The target was the histidine-containing phosphotransfer protein from Micromonas: MGKTKKTLEELEDERSALEQEAYDEKTKLLNRSQFQELLELQNEEEPEFVAEIVEMYLADAKEMLNELSKLFSEEKVKEAEDGKPNYNTVRAVLHKLKGSSSTFGADGVQQKCEELREHCINEDLDKCRTGEGSLEELQSNVDILSEFLAKYTAKIKEIYELSQEAKADE

The starting design was a 64-residue minibinder: LKEEIAKLEEFKEFVEKELEEVKKSDDGSDNHAIEMLEYIIKRLNKTLKALKLEMVMDKMFGNN

Predicted starting complex, target first:
Amino acid sequence: MGKTKKTLEELEDERSALEQEAYDEKTKLLNRSQFQELLELQNEEEPEFVAEIVEMYLADAKEMLNELSKLFSEEKVKEAEDGKPNYNTVRAVLHKLKGSSSTFGADGVQQKCEELREHCINEDLDKCRTGEGSLEELQSNVDILSEFLAKYTAKIKEIYELSQEAKADE
Amino acid sequence: LKEEIAKLEEFKEFVEKELEEVKKSDDGSDNHAIEMLEYIIKRLNKTLKALKLEMVMDKMFGNN
């Protein structure tokens, strides 16, 4: 056995370790209770459920971040009559992203949305763009979550496929 | 089984509330968040229906 194929037990241990990383107090990428609720909805007859909601969430987050980037761009701010970002539109986008993040259990993204919203209320453009609670940090949190979810969904797919091979061999 | 149904009913109420909030701020064009929330609710309804049927079947055949 040169390159040993992992057992279901080994794969489940790896999946559990990934979950602990996401729930860890230092990262808090995902809310344990909320994300577990979503995971429990997947079954063997419809094994794509988690992957599909992940895809929908990340597509939404990417769209919202692209819109926020445009709203804070120097080009857009220069075009504004008052020389300011459209903070009402920014807050509306953040509200939408916060709502979907809350349901998905993306605690980190949800928290960064709230921090950026506070800077927007204060109309502190520099803090909105970079630094603590900025769009830059919100983008970074989404990128980190996206990388994690790619690993996680690949892991659950691997587990599902191996479990189906075991049934076929019986 | 009663406890699992109650847990899922609470989660469904939470998701329905979030969908309502997202729809309030939607101008009719953005659909990824709404699509996700509606898909989760559809799945919750299907799961709840199956669990409730299982509970009825247990009452009729399993305990009696």
């Amino acid at each position: 056995m040169g390159k040993t194929k992992k057992t279901l037990e080994e794969l489940e241990d790896e999946r559990s370790a990934l979950e602990q990383e996401a729930y860890d107090e230092k990262t808090k990428l995902l809310n344990r209770s909320q994300f577990q609720e979503l995971l429990e909805l997947q079954n063997e007859e419809e094994p794509e459920f988690v992957a599909e909601i992940v895809e929908m969430y990340l597509a939404d987050a990417k769209e919202m971040l692209n819109e926020l980037s445009k709203l804070f761009s120097e080009e857009k701010v220069k075009e504004a009559e008052d020389g300011k970002p459209n903070y009402n539109t920014v807050r509306a986008v953040l509200h939408k992203l916060k709502g979907s993040s809350s349901t998905f259990g993306a605690d980190g993204v949800q928290q960064k949305c709230e921090e950026l919203r506070e800077h927007c209320i204060n109309e502190d453009l520099d803090k909105c763009r970079t630094g603590e609670g900025s769009l830059e940090e919100l983008q970074s949190n989404v990128d980190i979550l996206s990388e994690f979810l790619a690993k996680y969904t690949a892991k659950i797919k691997e587990i599902y496929e191996l479990s189906q091979e075991a049934k076929a061999d019986e | 089984l009663k406890e699992e149904i109650a847990k899922l009913e609470e989660f469904k109420e939470f998701v329905e509330k979030e969908l309502e909030e997202v729809k309030k701020s939607d101008d009719g064009s953005d659909n990824h968040a709404i699509e996700m929330l509606e898909y989760i609710i559809k799945r919750l309804n299907k799961t709840l229906k199956a669990l409730k049927l299982e509970m009825v079947m247990d009452k009729m055949f399993g305990n009696n």

The site was mostly helical. Target residues L38, L41, F49, I53, M56, Y57 and F104 formed a hydrophobic surface beside the small residues G99, S100, S102 and T103. The target also presented acidic groups, including E37, E46, E52, D60 and E63, and a stretch bearing H95 and K96. The binder met this site with two helices. All structures and binding outcomes here were predicted by computer, and none was measured. Each step mutated the template, meaning the best design up to that point.

Step 1 made R43->Q in helix 2, and predicted affinity fell. The arginine had lain against target L41 and F49, hydrogen-bonded to target N43 and the L41 backbone, and formed a salt bridge with target E46. The glutamine held no lasting contact and the binder took a different pose, suggesting that the long, charged side chain had helped position it.

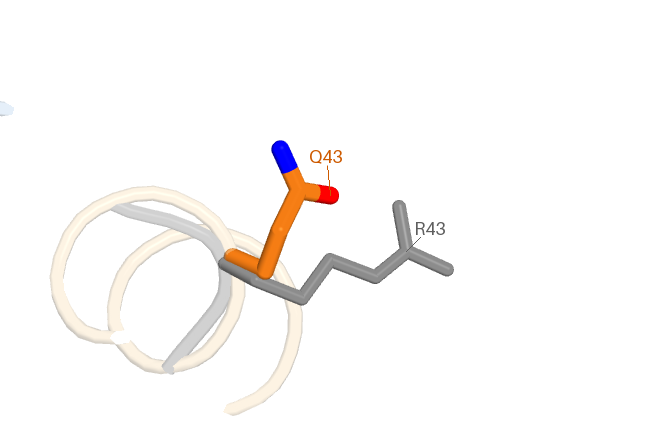
R43->Q, with the old binder overlaid on the new pose, the old side chain gray and the new one orange; target residues, blue elsewhere, are too distant to appear. In every panel, a dashed line is a polar contact in that particular model; the description keeps to bonds found in a majority of the models.

Step 2, E4->Y in helix 1, left predicted affinity about the same. The glutamate had no regular partner, and the tyrosine only grazed target E40. A hydrogen bond appeared between the backbone of binder A33 and target D60 without evident benefit, and the mutation was not kept.

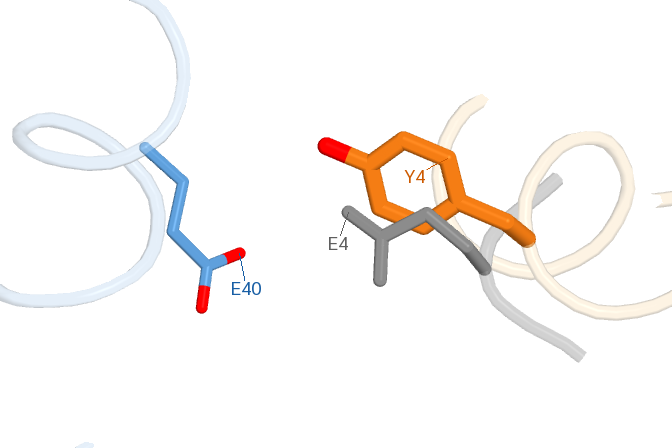
E4->Y beside target E40.

With L8->V in step 3, predicted affinity fell. This helix 1 leucine had brushed target L41, which the shorter valine did not. New contacts from binder E21, V22 and A33 to target H95, K96 and D60, respectively, did not compensate. The contacts explained little here, though valine's lower helix propensity may have mattered.

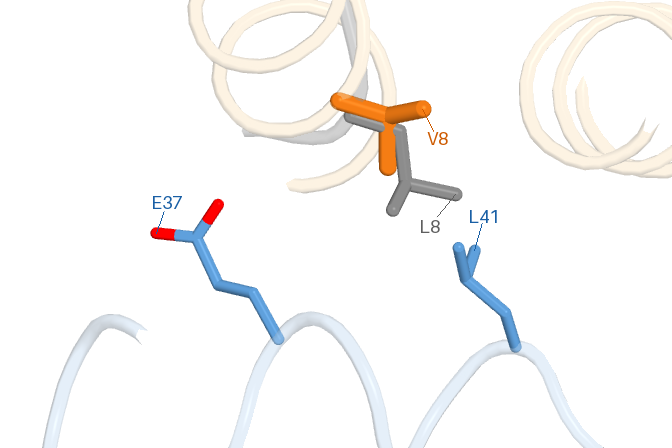
L8->V near target E37 and L41.

Step 4 tried I40->L in helix 2 and lowered predicted affinity. Both isomers rested against target L38, so no lost partner accounted for the result. Isoleucine, which branches closer to the backbone, may simply have fitted this hydrophobic surface better.

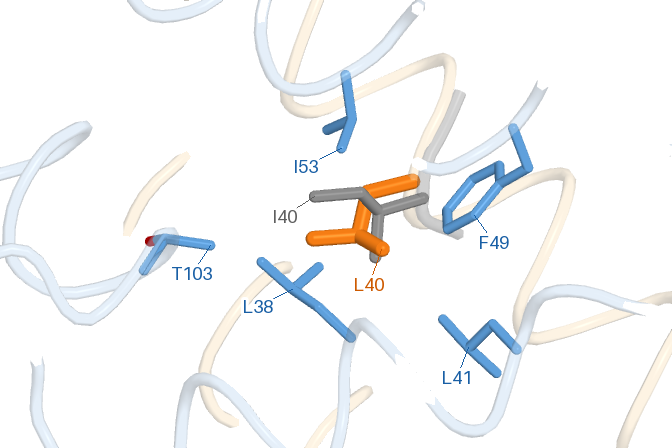
I40->L among target L38, L41, F49, I53 and T103.

Step 5 combined R43->Q/N63->L, and predicted affinity fell. This time the glutamine stayed against target L41 and F49 and kept the bond to the L41 backbone, but a hydrogen bond replaced the salt bridge to target E46. Binder position 63, in a loop, engaged the target in neither form, while binder I40 gained contact with target I53. The lost charge at position 43 was a plausible cause, consistent with step 1.

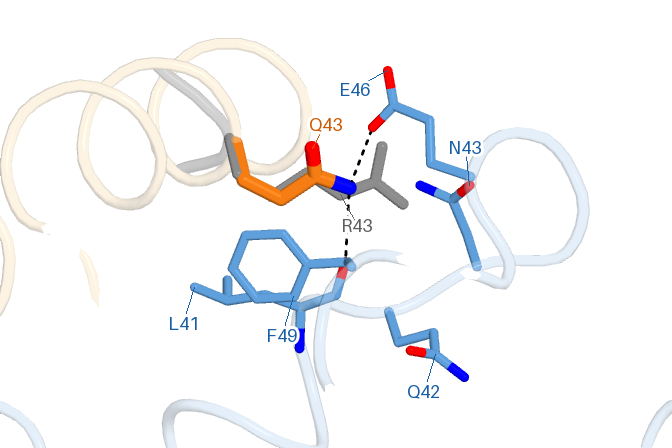
R43->Q with target L41, Q42, N43, E46 and F49.

In step 6, H32->P/R43->Q lowered predicted affinity. Binder H32, early in helix 2, had touched target A59, D60 and E63. The pose changed, and neither new residue kept a hold on the target. Since R43->Q alone had also displaced the binder, the proline was not needed to explain the loss. The starting design remained the template.

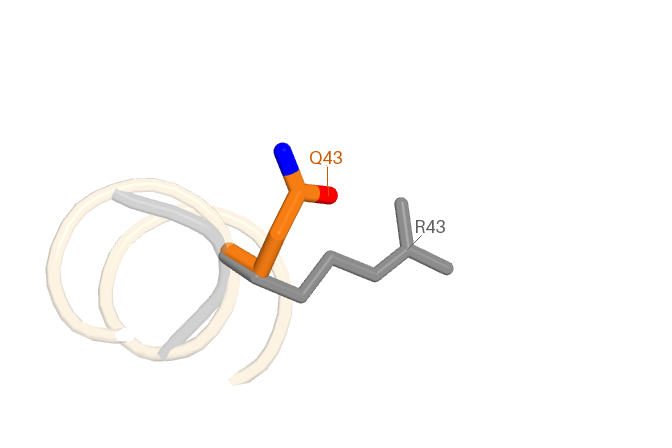
R43->Q in the double mutant, with the old binder overlaid on the new pose and no target residue near enough to show.

Step 7 introduced A33->G in helix 2, and predicted affinity rose. The alanine had only skimmed target D60 and S100, whereas the glycine backbone hydrogen-bonded to D60. Binder E21 gained a backbone hydrogen bond with target H95 and binder V22 settled against target K96 and G99, although binder H32 left target E63. Glycine usually costs helix stability, but removing the methyl group may have let the helix sit closer. Similar contacts had appeared without benefit in steps 2 and 3, so they were probably not the whole explanation. This design became the template.

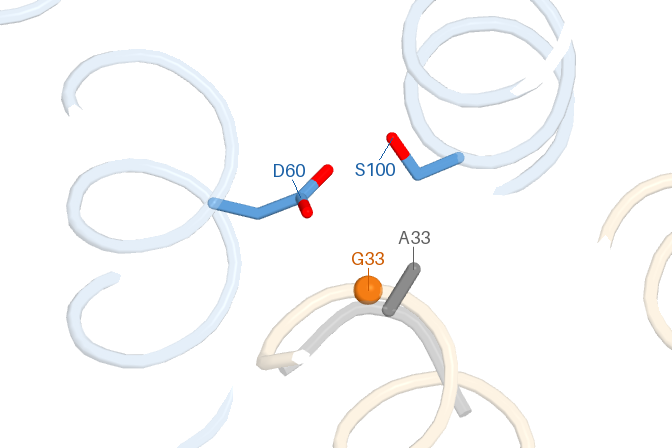
A33->G next to target D60 and S100.

Step 8, F11->N/K46->N, made no appreciable difference to predicted affinity. In helix 1, the phenylalanine had covered target E37 and L38; the asparagine kept only E37, adding a hydrogen bond to it. In helix 2, losing the lysine removed a salt bridge to target E46. Either the ring and the bridge both contributed little, or the changes offset each other. Neither mutation was retained.

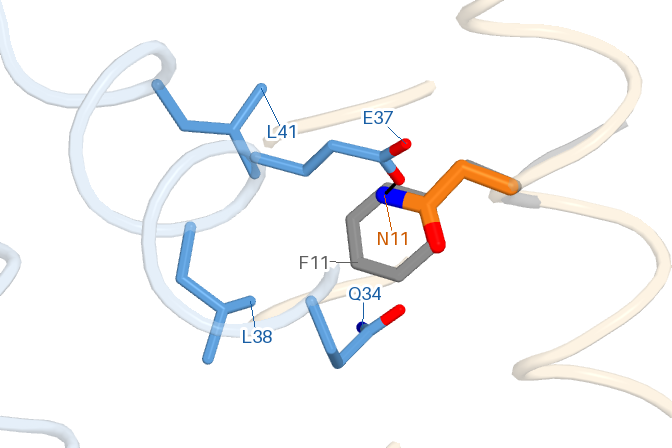
F11->N facing target Q34, E37, L38 and L41.

Step 9 paired E21->K/M36->I, and predicted affinity fell sharply. Binder E21 had hydrogen-bonded to target H95, while binder M36, in helix 2, had nestled among target I53, M56, Y57, S100 and F104. The mutant could not be placed reliably on the target, so its contacts were unknown and the loss could not be divided between the mutations.

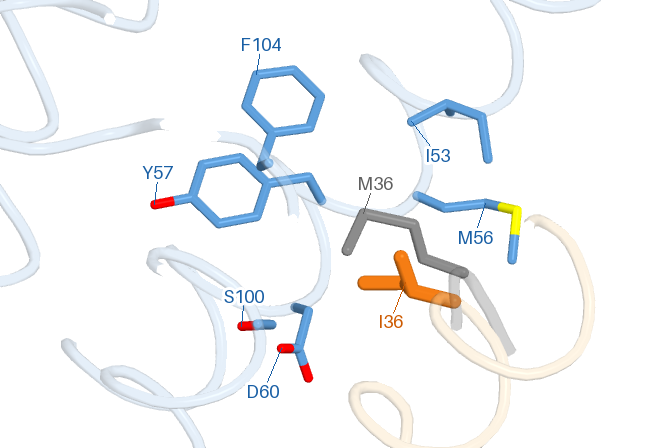
M36->I with target I53, M56, Y57, D60, S100 and F104.

M36->Y/R43->I, in step 10, brought a large fall in predicted affinity. The tyrosine kept the methionine's partners and added hydrogen bonds to target T103 and the backbone of target S100 and F104. The isoleucine lay against target L41, E46 and F49 but lacked the arginine's hydrogen bond and salt bridge. Other contacts shifted, with binder E21 losing its backbone bond with target H95 and binder V22 leaving target G99. A rigid ring may have crowded the pocket, the missing arginine may have loosened its edge, or both. The added hydrogen bonds did not rescue the design.

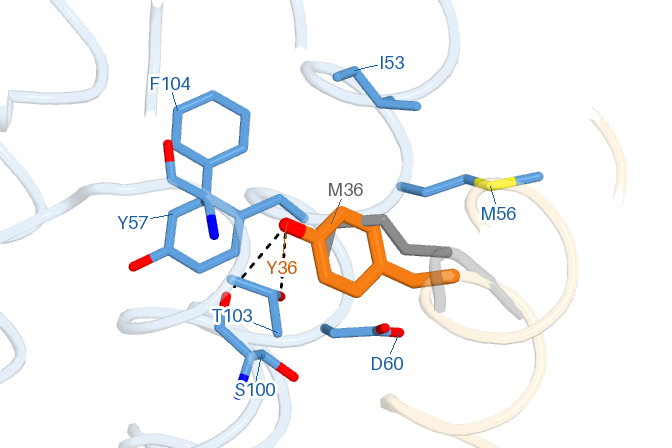
M36->Y among target I53, M56, Y57, S100, T103 and F104.

Step 11 tested H32->P alone, and predicted affinity held level. Proline met target A59 and D60 just as histidine had. It was probably tolerated because the first turn of a helix does not need the backbone NH that proline lacks. The template kept its histidine.

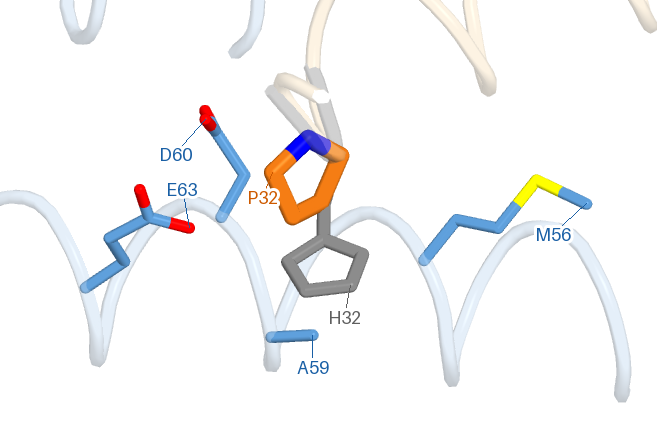
H32->P near target M56, A59, D60 and E63.

Step 12 made F11->L/E18->N, both in helix 1, and predicted affinity rose. The leucine only brushed target Q34 and E37, where the phenylalanine had leaned on E37 and L38. At binder position 18, a glutamate with glancing contacts to target G99, S102 and T103 became an asparagine hydrogen-bonded to T103. Binder F14 traded target T103 for Q34, and binder I40 reached target I53. A short, neutral amide may have suited this patch of small residues better than a carboxylate, but neither mutation was tested alone. Both joined G33 in the template.

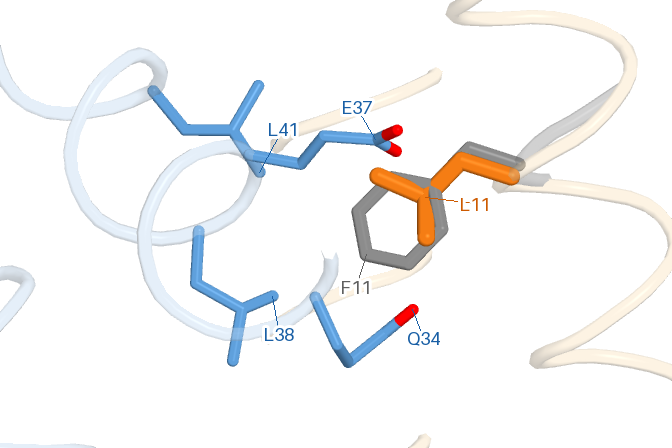
F11->L facing target Q34, E37, L38 and L41.

After L11->V in step 13, predicted affinity was essentially unchanged. The valine made fuller contact with target E37 than the leucine had, binder K7 formed a salt bridge with that same glutamate, and binder T47 met target L41. These additions brought no net benefit, so leucine stayed.

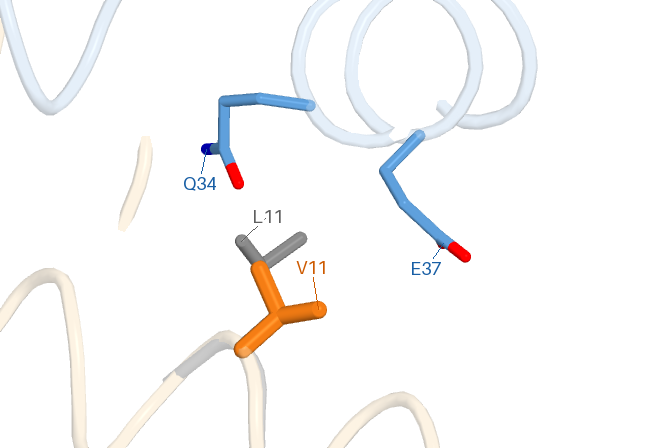
L11->V beside target Q34 and E37.

Step 14 repeated H32->P on the newer template, with little effect on predicted affinity. Contacts with target A59 and D60 again survived, suggesting that they did not require the histidine ring. A salt bridge appeared between binder D26 and target K96, but the mutation was not carried forward.

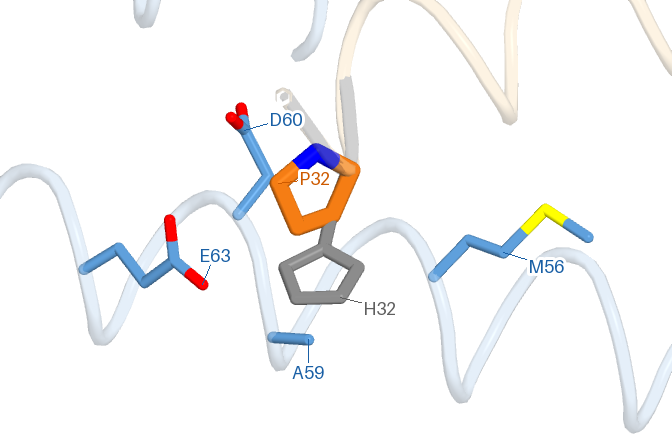
H32->P with target M56, A59, D60 and E63.

Step 15 returned to I40->L, and predicted affinity fell. The isoleucine now spanned target L38 and I53, whereas the leucine reached only L38. Binder M36 also lost target F104, and binder F14 lost target Q34. Together with step 4, this suggested that side-chain shape mattered here beyond hydrophobicity.

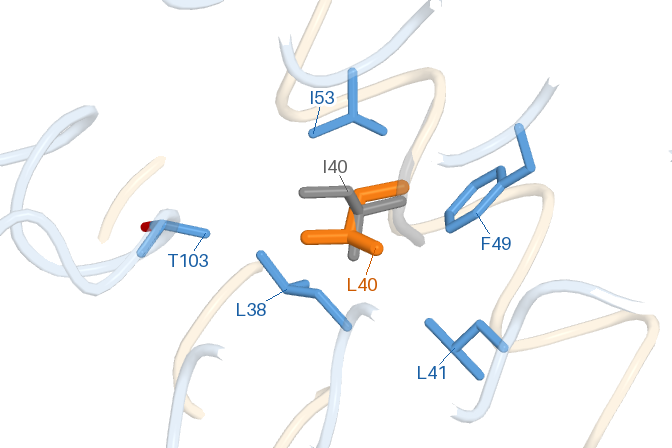
I40->L surrounded by target L38, L41, F49, I53 and T103.

E4->Q, in step 16, left predicted affinity about where it was. Neither side chain engaged the target, consistent with a position outside the interface. The bridge from binder D26 to target K96 reappeared, again to no clear advantage, and the template was unchanged.

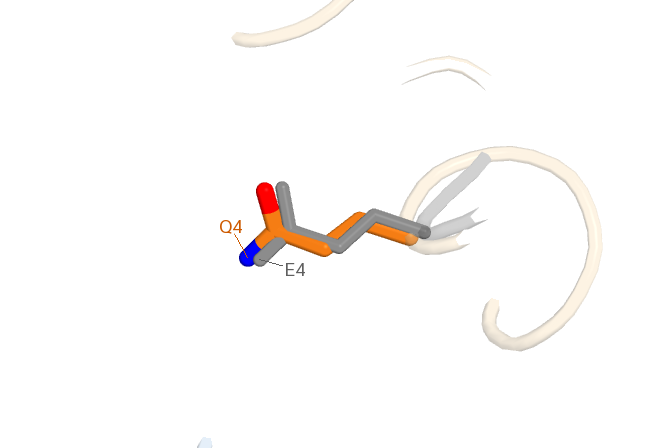
E4->Q, with no target residue close enough to show.

Step 17 made M36->I by itself, and predicted affinity fell steeply. The isoleucine kept target M56 and Y57 and picked up D60, but lost I53, S100 and F104. Binder I40 also parted from target I53. The shorter, branched side chain apparently could not reach as far into the pocket as flexible methionine. This mutation could therefore have sufficed for the loss in step 9, although the effect of E21->K remained unknown.

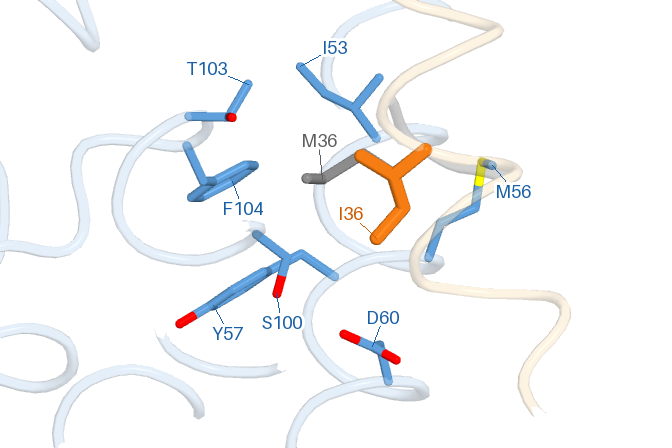
M36->I among target I53, M56, Y57, D60, S100, T103 and F104.

In step 18, K7->R in helix 1 scarcely moved predicted affinity. The lysine had lightly touched target E37, and the arginine formed a salt bridge with target E40. Binder L11 also settled against target E37, and binder H32 hydrogen-bonded to target E63. Polar pairs at an interface's rim compete with water, which may explain the lack of gain. Lysine was retained.

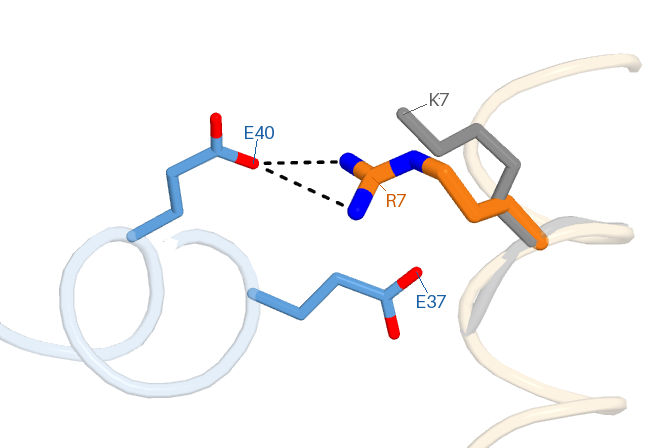
K7->R near target E37 and E40.

Step 19 placed S25->I in helix 1, and predicted affinity stayed about level. The isoleucine kept the serine's contacts with target A92 and K96 and added H95, while binder N18 gained a hydrogen bond to target S102. However, binder E21 lost its hydrogen bonds with target H95, and binder V22 lost target G99. The gains and losses may have cancelled, and the mutation was not adopted.

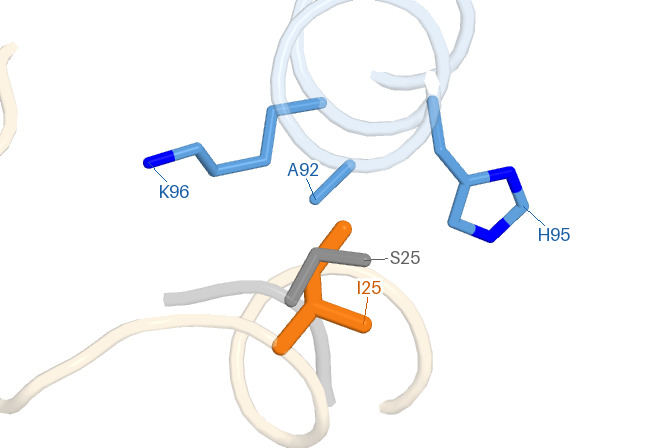
S25->I against target A92, H95 and K96.

The best design came from step 12 and carried F11->L/E18->N/A33->G, with a confidently modelled interface and predicted affinity far above that of the start: LKEEIAKLEELKEFVEKNLEEVKKSDDGSDNHGIEMLEYIIKRLNKTLKALKLEMVMDKMFGNN

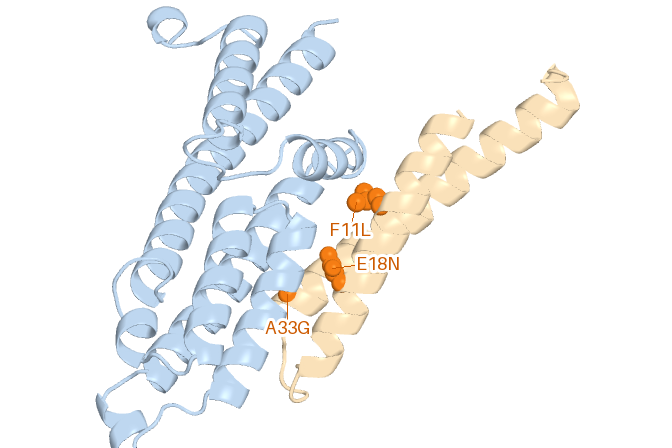
The final complex, with the target pale blue, the binder pale orange and the side chains changed by F11->L/E18->N/A33->G as orange spheres.

Overall, the predictions favored a binder anchored by helix 2. They preferred long, flexible methionine at binder position 36 for the pocket of target I53, M56, Y57, S100 and F104, and isoleucine at 40 against target L38 and I53. At binder position 43 they preferred arginine, which combined contact with target L41 and F49, a hydrogen bond to the L41 backbone and a salt bridge to target E46. At binder position 33, opposite target D60, glycine did better than alanine. Binder L37, Y39 and L44 also lined the interface, as did F14, V15 and V22 on helix 1, but none was varied.

On helix 1, the predictions favored binder L11 and N18 as a pair, with the neutral amide bonded to target T103, and leucine over valine at position 8. Binder positions 4, 7, 11, 25 and 32 tolerated the substitutions tried, and extra salt bridges at the rim brought no clear rise in predicted affinity. The changes to avoid, on these predictions, were shortening binder M36 to a branched side chain, exchanging I40 for leucine and replacing R43 with a neutral residue. Tyrosine at binder position 36 also remained suspect, although it was tried only alongside the loss of that arginine.